# Nanobody designs against a thioredoxin domain-containing protein

The target was a thioredoxin domain-containing protein from Bacteriovoracales.

Target sequence: MKKILIPLLFSLNIFAISPGDRAPNFTLTNQESQSISLEDFRGNYVILEWYNFGCPYVRKHYDSKNMQETQLEALSKENVTWLSITSSAKSKQGFIKSPKHAKERLKYERSNAQHLLNDSSGKVGKLYDARTTPQIVIINPAGTIEYIGAIDSIASADMQDIKKATNYVKSSLSSLYSGKKVKPSKTRPYGCSVKY

Starting nanobody, numbered sequentially: QVQLQESGGGLVQAGGSLRLSCAASGNTFGRIMAGWYRQAPGKERELVAGIVGTERTSYADSVKGRFTISRDNAKNTVYLQMNSLKPEDTAVYYCAVKSVSKGGKLAPKMYWGQGTQVTVSS

Folding the sequences together gives this model.
Amino acid sequence: MKKILIPLLFSLNIFAISPGDRAPNFTLTNQESQSISLEDFRGNYVILEWYNFGCPYVRKHYDSKNMQETQLEALSKENVTWLSITSSAKSKQGFIKSPKHAKERLKYERSNAQHLLNDSSGKVGKLYDARTTPQIVIINPAGTIEYIGAIDSIASADMQDIKKATNYVKSSLSSLYSGKKVKPSKTRPYGCSVKY
Amino acid sequence: QVQLQESGGGLVQAGGSLRLSCAASGNTFGRIMAGWYRQAPGKERELVAGIVGTERTSYADSVKGRFTISRDNAKNTVYLQMNSLKPEDTAVYYCAVKSVSKGGKLAPKMYWGQGTQVTVSS
Repeated sequence: MKKILIPLLFSLNIFAISPGDRAPNFTLTNQESQSISLEDFRGNYVILEWYNFGCPYVRKHYDSKNMQETQLEALSKENVTWLSITSSAKSKQGFIKSPKHAKERLKYERSNAQHLLNDSSGKVGKLYDARTTPQIVIINPAGTIEYIGAIDSIASADMQDIKKATNYVKSSLSSLYSGKKVKPSKTRPYGCSVKY
Repeated sequence: QVQLQESGGGLVQAGGSLRLSCAASGNTFGRIMAGWYRQAPGKERELVAGIVGTERTSYADSVKGRFTISRDNAKNTVYLQMNSLKPEDTAVYYCAVKSVSKGGKLAPKMYWGQGTQVTVSS
């Protein structure tokens, strides 16, 4: 028993997703009924965004167009892909019931995400310890996590705070493309709890 | 493959205007985004203006209110209208298109034009 506890403590630390860790692979269905695997995007930065269309904090960023502008600026980099993930369970706020429903949501948002991925089981959300919508993960071309946390530095539902905040997606990508370390590489996410 | 042909660069006095054009040919299926980028000597290439669809645009802060990106999908052409030009706008301007193949499953690729010089004299 005592000898096993040391490996268990190591295993617990390994399951805490942190910057510098290998991003866990996953395969999810997109809005076109296609299976999309994270490993398909090696060679690109991959930005994961946890999405719930009914969440006031998600509405803050989409209704203001801040999310779409952030996505466009990220996509303007040569090798960046944006993946939105919905982890709302059936019958919960933000549940996406079908690929057609996902396609309708992308159109409604005028989203610039390449895929809206369905994680209604919550397995991928839990694998990434996704706690809020929105929550951001930035993964480098080798599959290593560079950033985990909030979209920006002001934890509010107020659109007026967007212009006062540091946008962590933009600042992280700016640092990475300049050959610099991401600072901060981890922040406390804010938003609605993921509806597992 | 995507091939991009830029035109409209040149020498202009400060306060003047230029209109850049970028005609795309080849396999432009699954186009995600088009944009104009610029690079001055000794500086990193920067996004000047980007467009998704016909109306979703973004601009660098240094050009907001002076530059306008637009797109004519029938001509497969992207434009950059540059007004109130300043000497600091002097750079090589590049058109780029970010595209995917066959239903968008593959990681997107960026395709670049050869660049066109814009020189703004004081």

Every structure and outcome here was predicted computationally, and no binding was measured.

## CDR2, CDR1 and the target's L72–S76 helix

When R56K was introduced into the starting design, predicted binding declined. The CDR2 arginine had hydrogen-bonded to target N112 and the backbone of R110 and S111. Lysine touched R110 but kept only the S111 bond, probably because its single amine could not bridge as many partners.

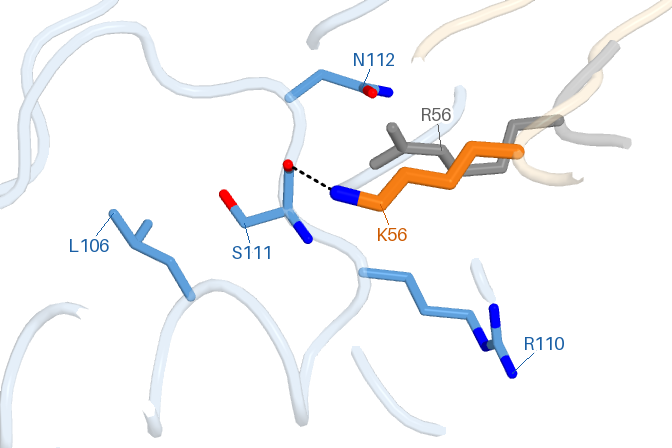
R56K beside target R110, S111 and N112, with the old side chain gray, the new one orange and target residues blue. Throughout, dashed lines are the polar contacts of just the one model drawn; the text goes by what most predictions agree on, which may be fewer bonds.

Introducing M33A sharply decreased predicted affinity. The CDR1 methionine had rested against target L72, L75 and S76, whereas the alanine design could not be placed reliably. A methyl group was presumably too small to cover this leucine-rich patch.

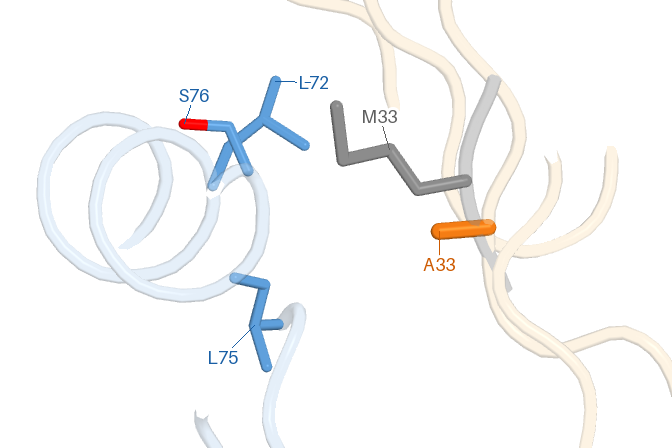
M33A with target L72, L75 and S76.

## CDR3 and its neighbors

A107S made predicted binding weaker. In CDR3, alanine's packing against target F41 gave way to serine hydrogen bonds with N44 and the backbone of D40 and R42. These apparently did not repay the lost nonpolar contact and the cost of stripping water from a hydroxyl.

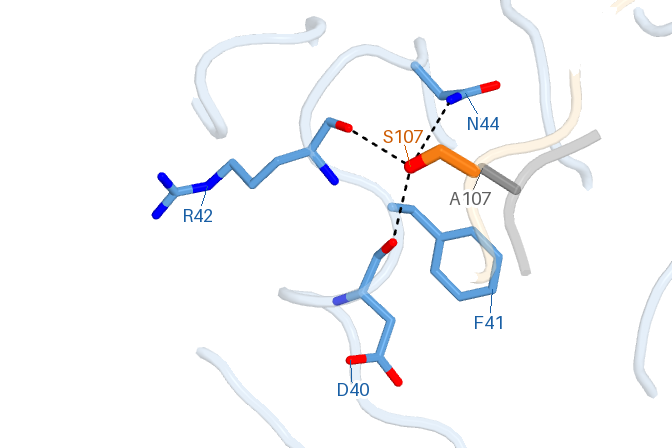
A107S with target D40, F41, R42 and N44.

E55Y+K98W: a far worse binder by prediction. Binder E55 had formed a salt bridge with target R110, while K98 in CDR3 had packed against target L75 and hydrogen-bonded to the backbone of L75, K77 and V80. Lysine suits such exposed carbonyls at a helix end. With both charges replaced by aromatic rings, no dependable pose emerged, and neither edit could be blamed individually.

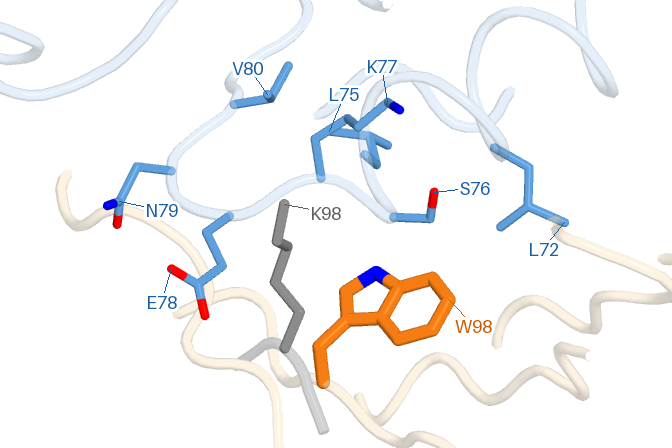
K98W beside the target stretch from L75 to V80.

When S58F+A107S was introduced, modelled binding declined. Phenylalanine at CDR2 position 58 touched target L72, as serine had, while binder S107 again traded target F41 for a bond to N44. A107S had already hurt alone, so the ring's effect remained unclear.

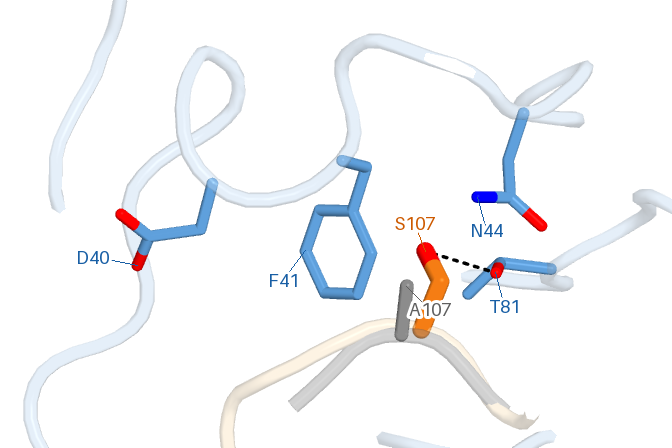
A107S with target D40, F41, N44 and T81.

Introducing K105N increased predicted affinity, and this design became the incumbent. The CDR3 lysine had bonded to the backbone of target S35 and leaned on I36; asparagine only grazed D40 and R42. The benefit may have been indirect, since binder L106 gained packing against target D40 and F41, and framework W112 gained a hydrogen bond to target E78.

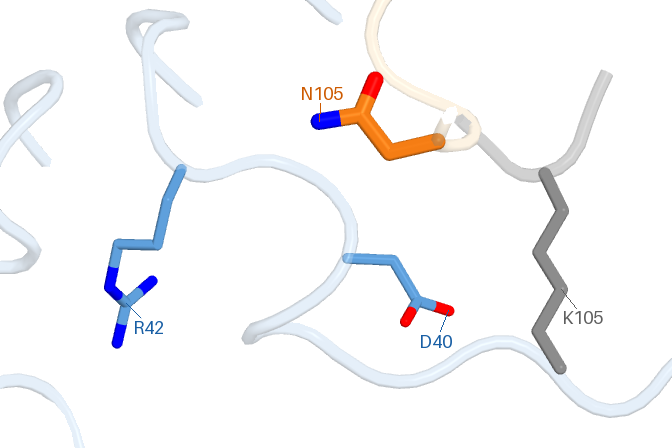
K105N near target D40 and R42, with the old binder overlaid on the new pose.

## CDR2 and the target's R110–N112 loop

T54V made essentially no difference to predicted binding and was not kept. Neither residue held a consistent target contact at this CDR2 position, although binder R56 lost its bond to the backbone of target S111.

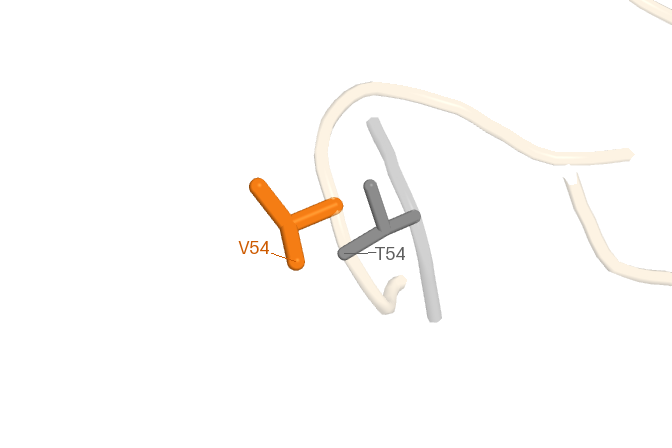
T54V, with no target residue close enough to draw.

E55D: a better binder by prediction, and the new incumbent. Both acids formed a salt bridge with target R110, so the contacts did not explain the gain. The shorter aspartate may have given up less flexibility on pairing.

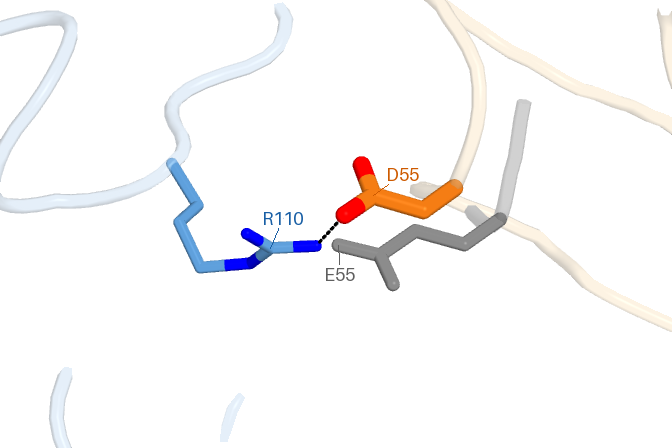
E55D with target R110.

When V52S was introduced into the incumbent, predicted binding fell steeply. The CDR2 valine had packed against target L72 and N112, whereas serine only hydrogen-bonded to N112. Binder T54 gained a backbone bond to target R110, among other new contacts, but binder D55 lost its salt bridge and R56 lost contacts with target R110 and S111. The loop seemed to have settled less favorably in this background.

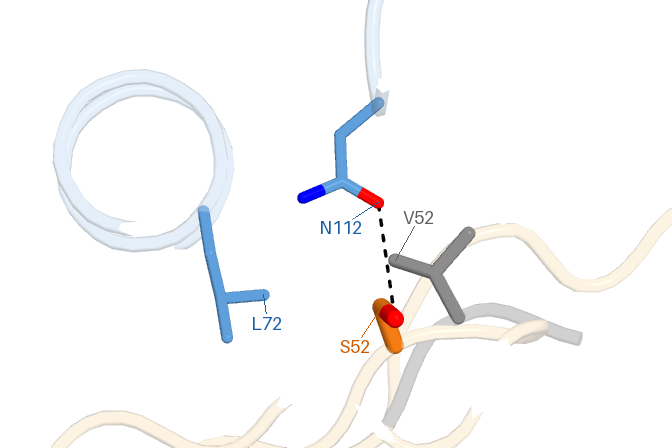
V52S with target L72 and N112.

Introducing M33Y+R56N increased predicted affinity, and both edits were carried forward. Tyrosine covered target L72, L75 and S76, where the incumbent's methionine had reached only the last two. Asparagine gave up arginine's bond to target S111 but hydrogen-bonded to, and packed against, both R110 and N112. A broad ring suited the leucines, and a neutral amide avoided placing positive charge beside target R110, though the two contributions could not be separated.

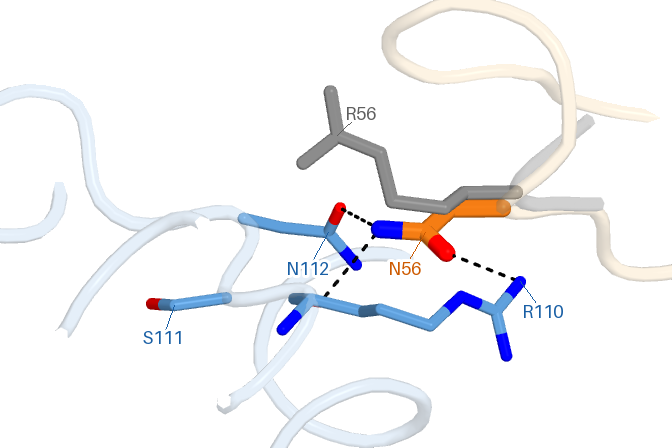
R56N with target R110, S111 and N112.

## CDR3 near target Q114 and CDR2 near target L72

P108R made predicted binding much weaker. The CDR3 proline had only brushed target N44 and T81. Arginine reached target Q114, but binder I32 lost its contact there, and binder N56 lost a bond to target R110 and packing against N112. The long, charged side chain may have disturbed the wider interface.

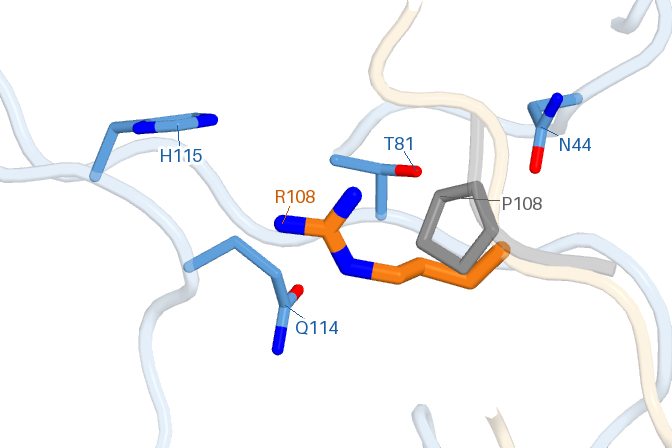
P108R with target N44, T81, Q114 and H115.

S58L: no appreciable change in predicted binding, so the incumbent stood. Leucine extended serine's contact with target L72 to E69 and E73, while binder N56 lost its bonds to target R110. Extra nonpolar surface beside two glutamates probably offered little.

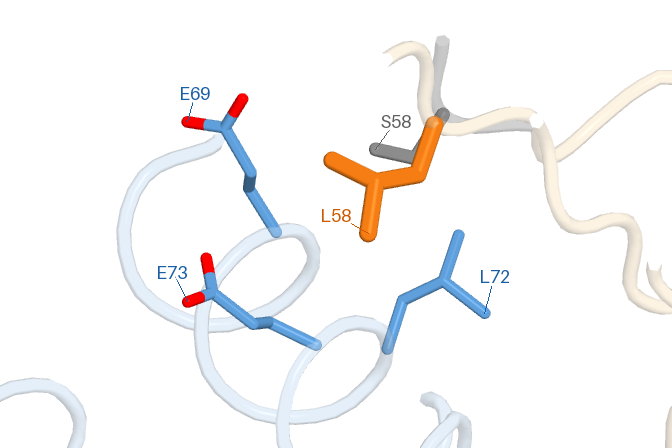
S58L with target E69, L72 and E73.

When V52S+P108L was introduced, predicted binding improved, and the pair entered the incumbent. Leucine packed against target Q114 and bonded through its backbone to N44, plausibly using the amide hydrogen that proline lacks. Serine replaced packing against target N112 with a hydrogen bond, and binder T54 engaged target R110 as the D55 salt bridge disappeared. V52S alone had been very damaging, so P108L may have compensated, or the intervening M33Y+R56N may have made serine acceptable.

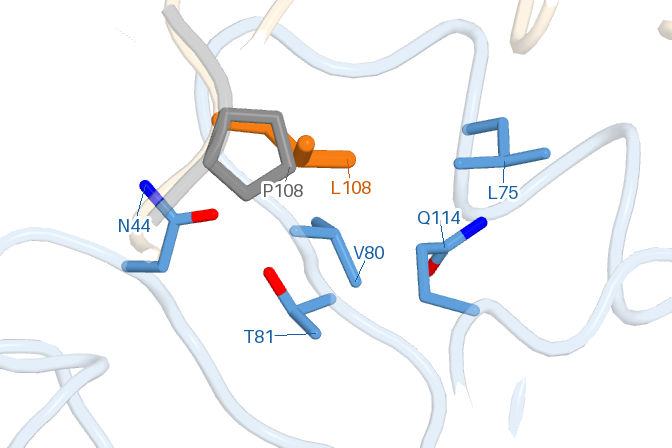
P108L with target N44, L75, V80, T81 and Q114.

Introducing L106F left predicted affinity about unchanged, and leucine stayed. Both CDR3 residues packed against target I36, D40 and F41 and formed a backbone-to-backbone bond with D40. The ring also reached target Q34 and H115, but leucine apparently already supplied the useful nonpolar cover.

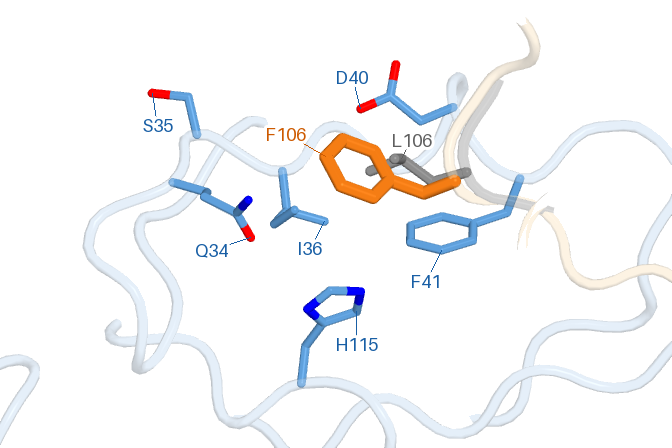
L106F with target Q34, I36, D40, F41 and H115.

S58L+L108R made predicted binding weaker. Binder L58 added target E73 to the L72 contact. Arginine gave up L108's contacts with target N44 and Q114 and merely grazed E78, while binder L106 and A107 lost contacts with target I36, D40 and F41. Since S58L had been neutral earlier and arginine at 108 harmful, arginine was the likelier cause.

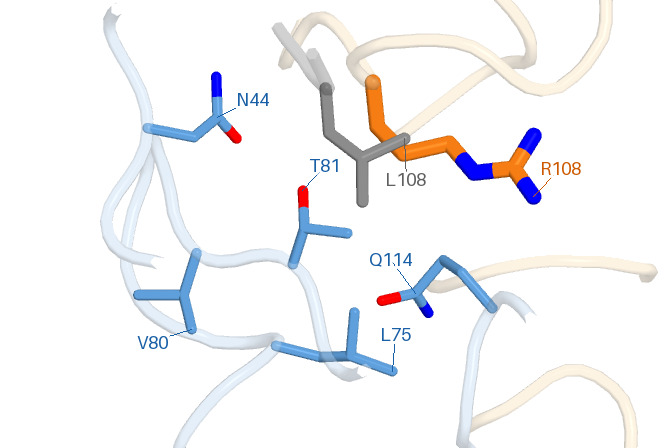
L108R with target N44, L75, V80, T81 and Q114.

## The assembled interface

The best design combined M33Y, V52S, E55D, R56N, K105N and P108L. It had a confidently modelled interface and was predicted to bind far better than the start.

Final sequence: QVQLQESGGGLVQAGGSLRLSCAASGNTFGRIYAGWYRQAPGKERELVAGISGTDNTSYADSVKGRFTISRDNAKNTVYLQMNSLKPEDTAVYYCAVKSVSKGGNLALKMYWGQGTQVTVSS

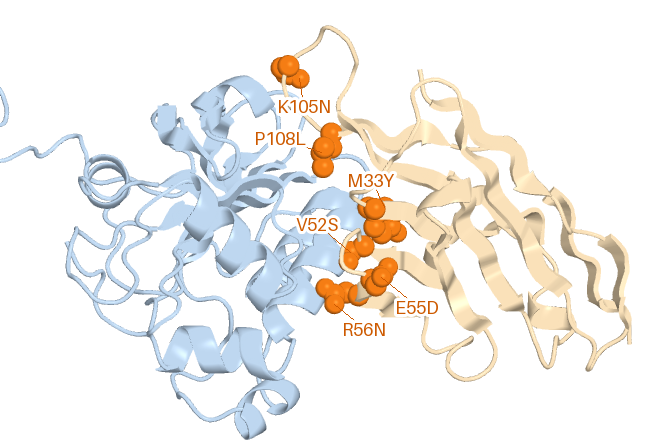
The final complex, with the target pale blue, the binder pale orange and changed side chains as orange spheres.

## What the target wants

At the target's L72–S76 helix, the predictions favored a large, mostly nonpolar side chain at binder position 33, methionine or tyrosine rather than alanine. K98 bonded to the backbone at the helix end, although it was never tested alone. Framework Y37 and L47 met target S76, and W112 bonded to target E78.

At the target's R110–N112 loop, they favored hydrogen bonding from CDR2, supplied finally by S52, T54 and N56. Arginine or asparagine served at 56, while lysine fared poorly. Aspartate beat glutamate at 55, though its salt bridge did not persist, and serine at 52 succeeded only alongside other edits.

Around target I36, F41, N44 and Q114, they favored asparagine at binder 105, leucine or phenylalanine at 106, alanine at 107 and leucine at 108, with backbone bonds to target D40 and N44. They disfavored serine at 107 and arginine at 108, and showed no reward for extra bulk at 58 or 106.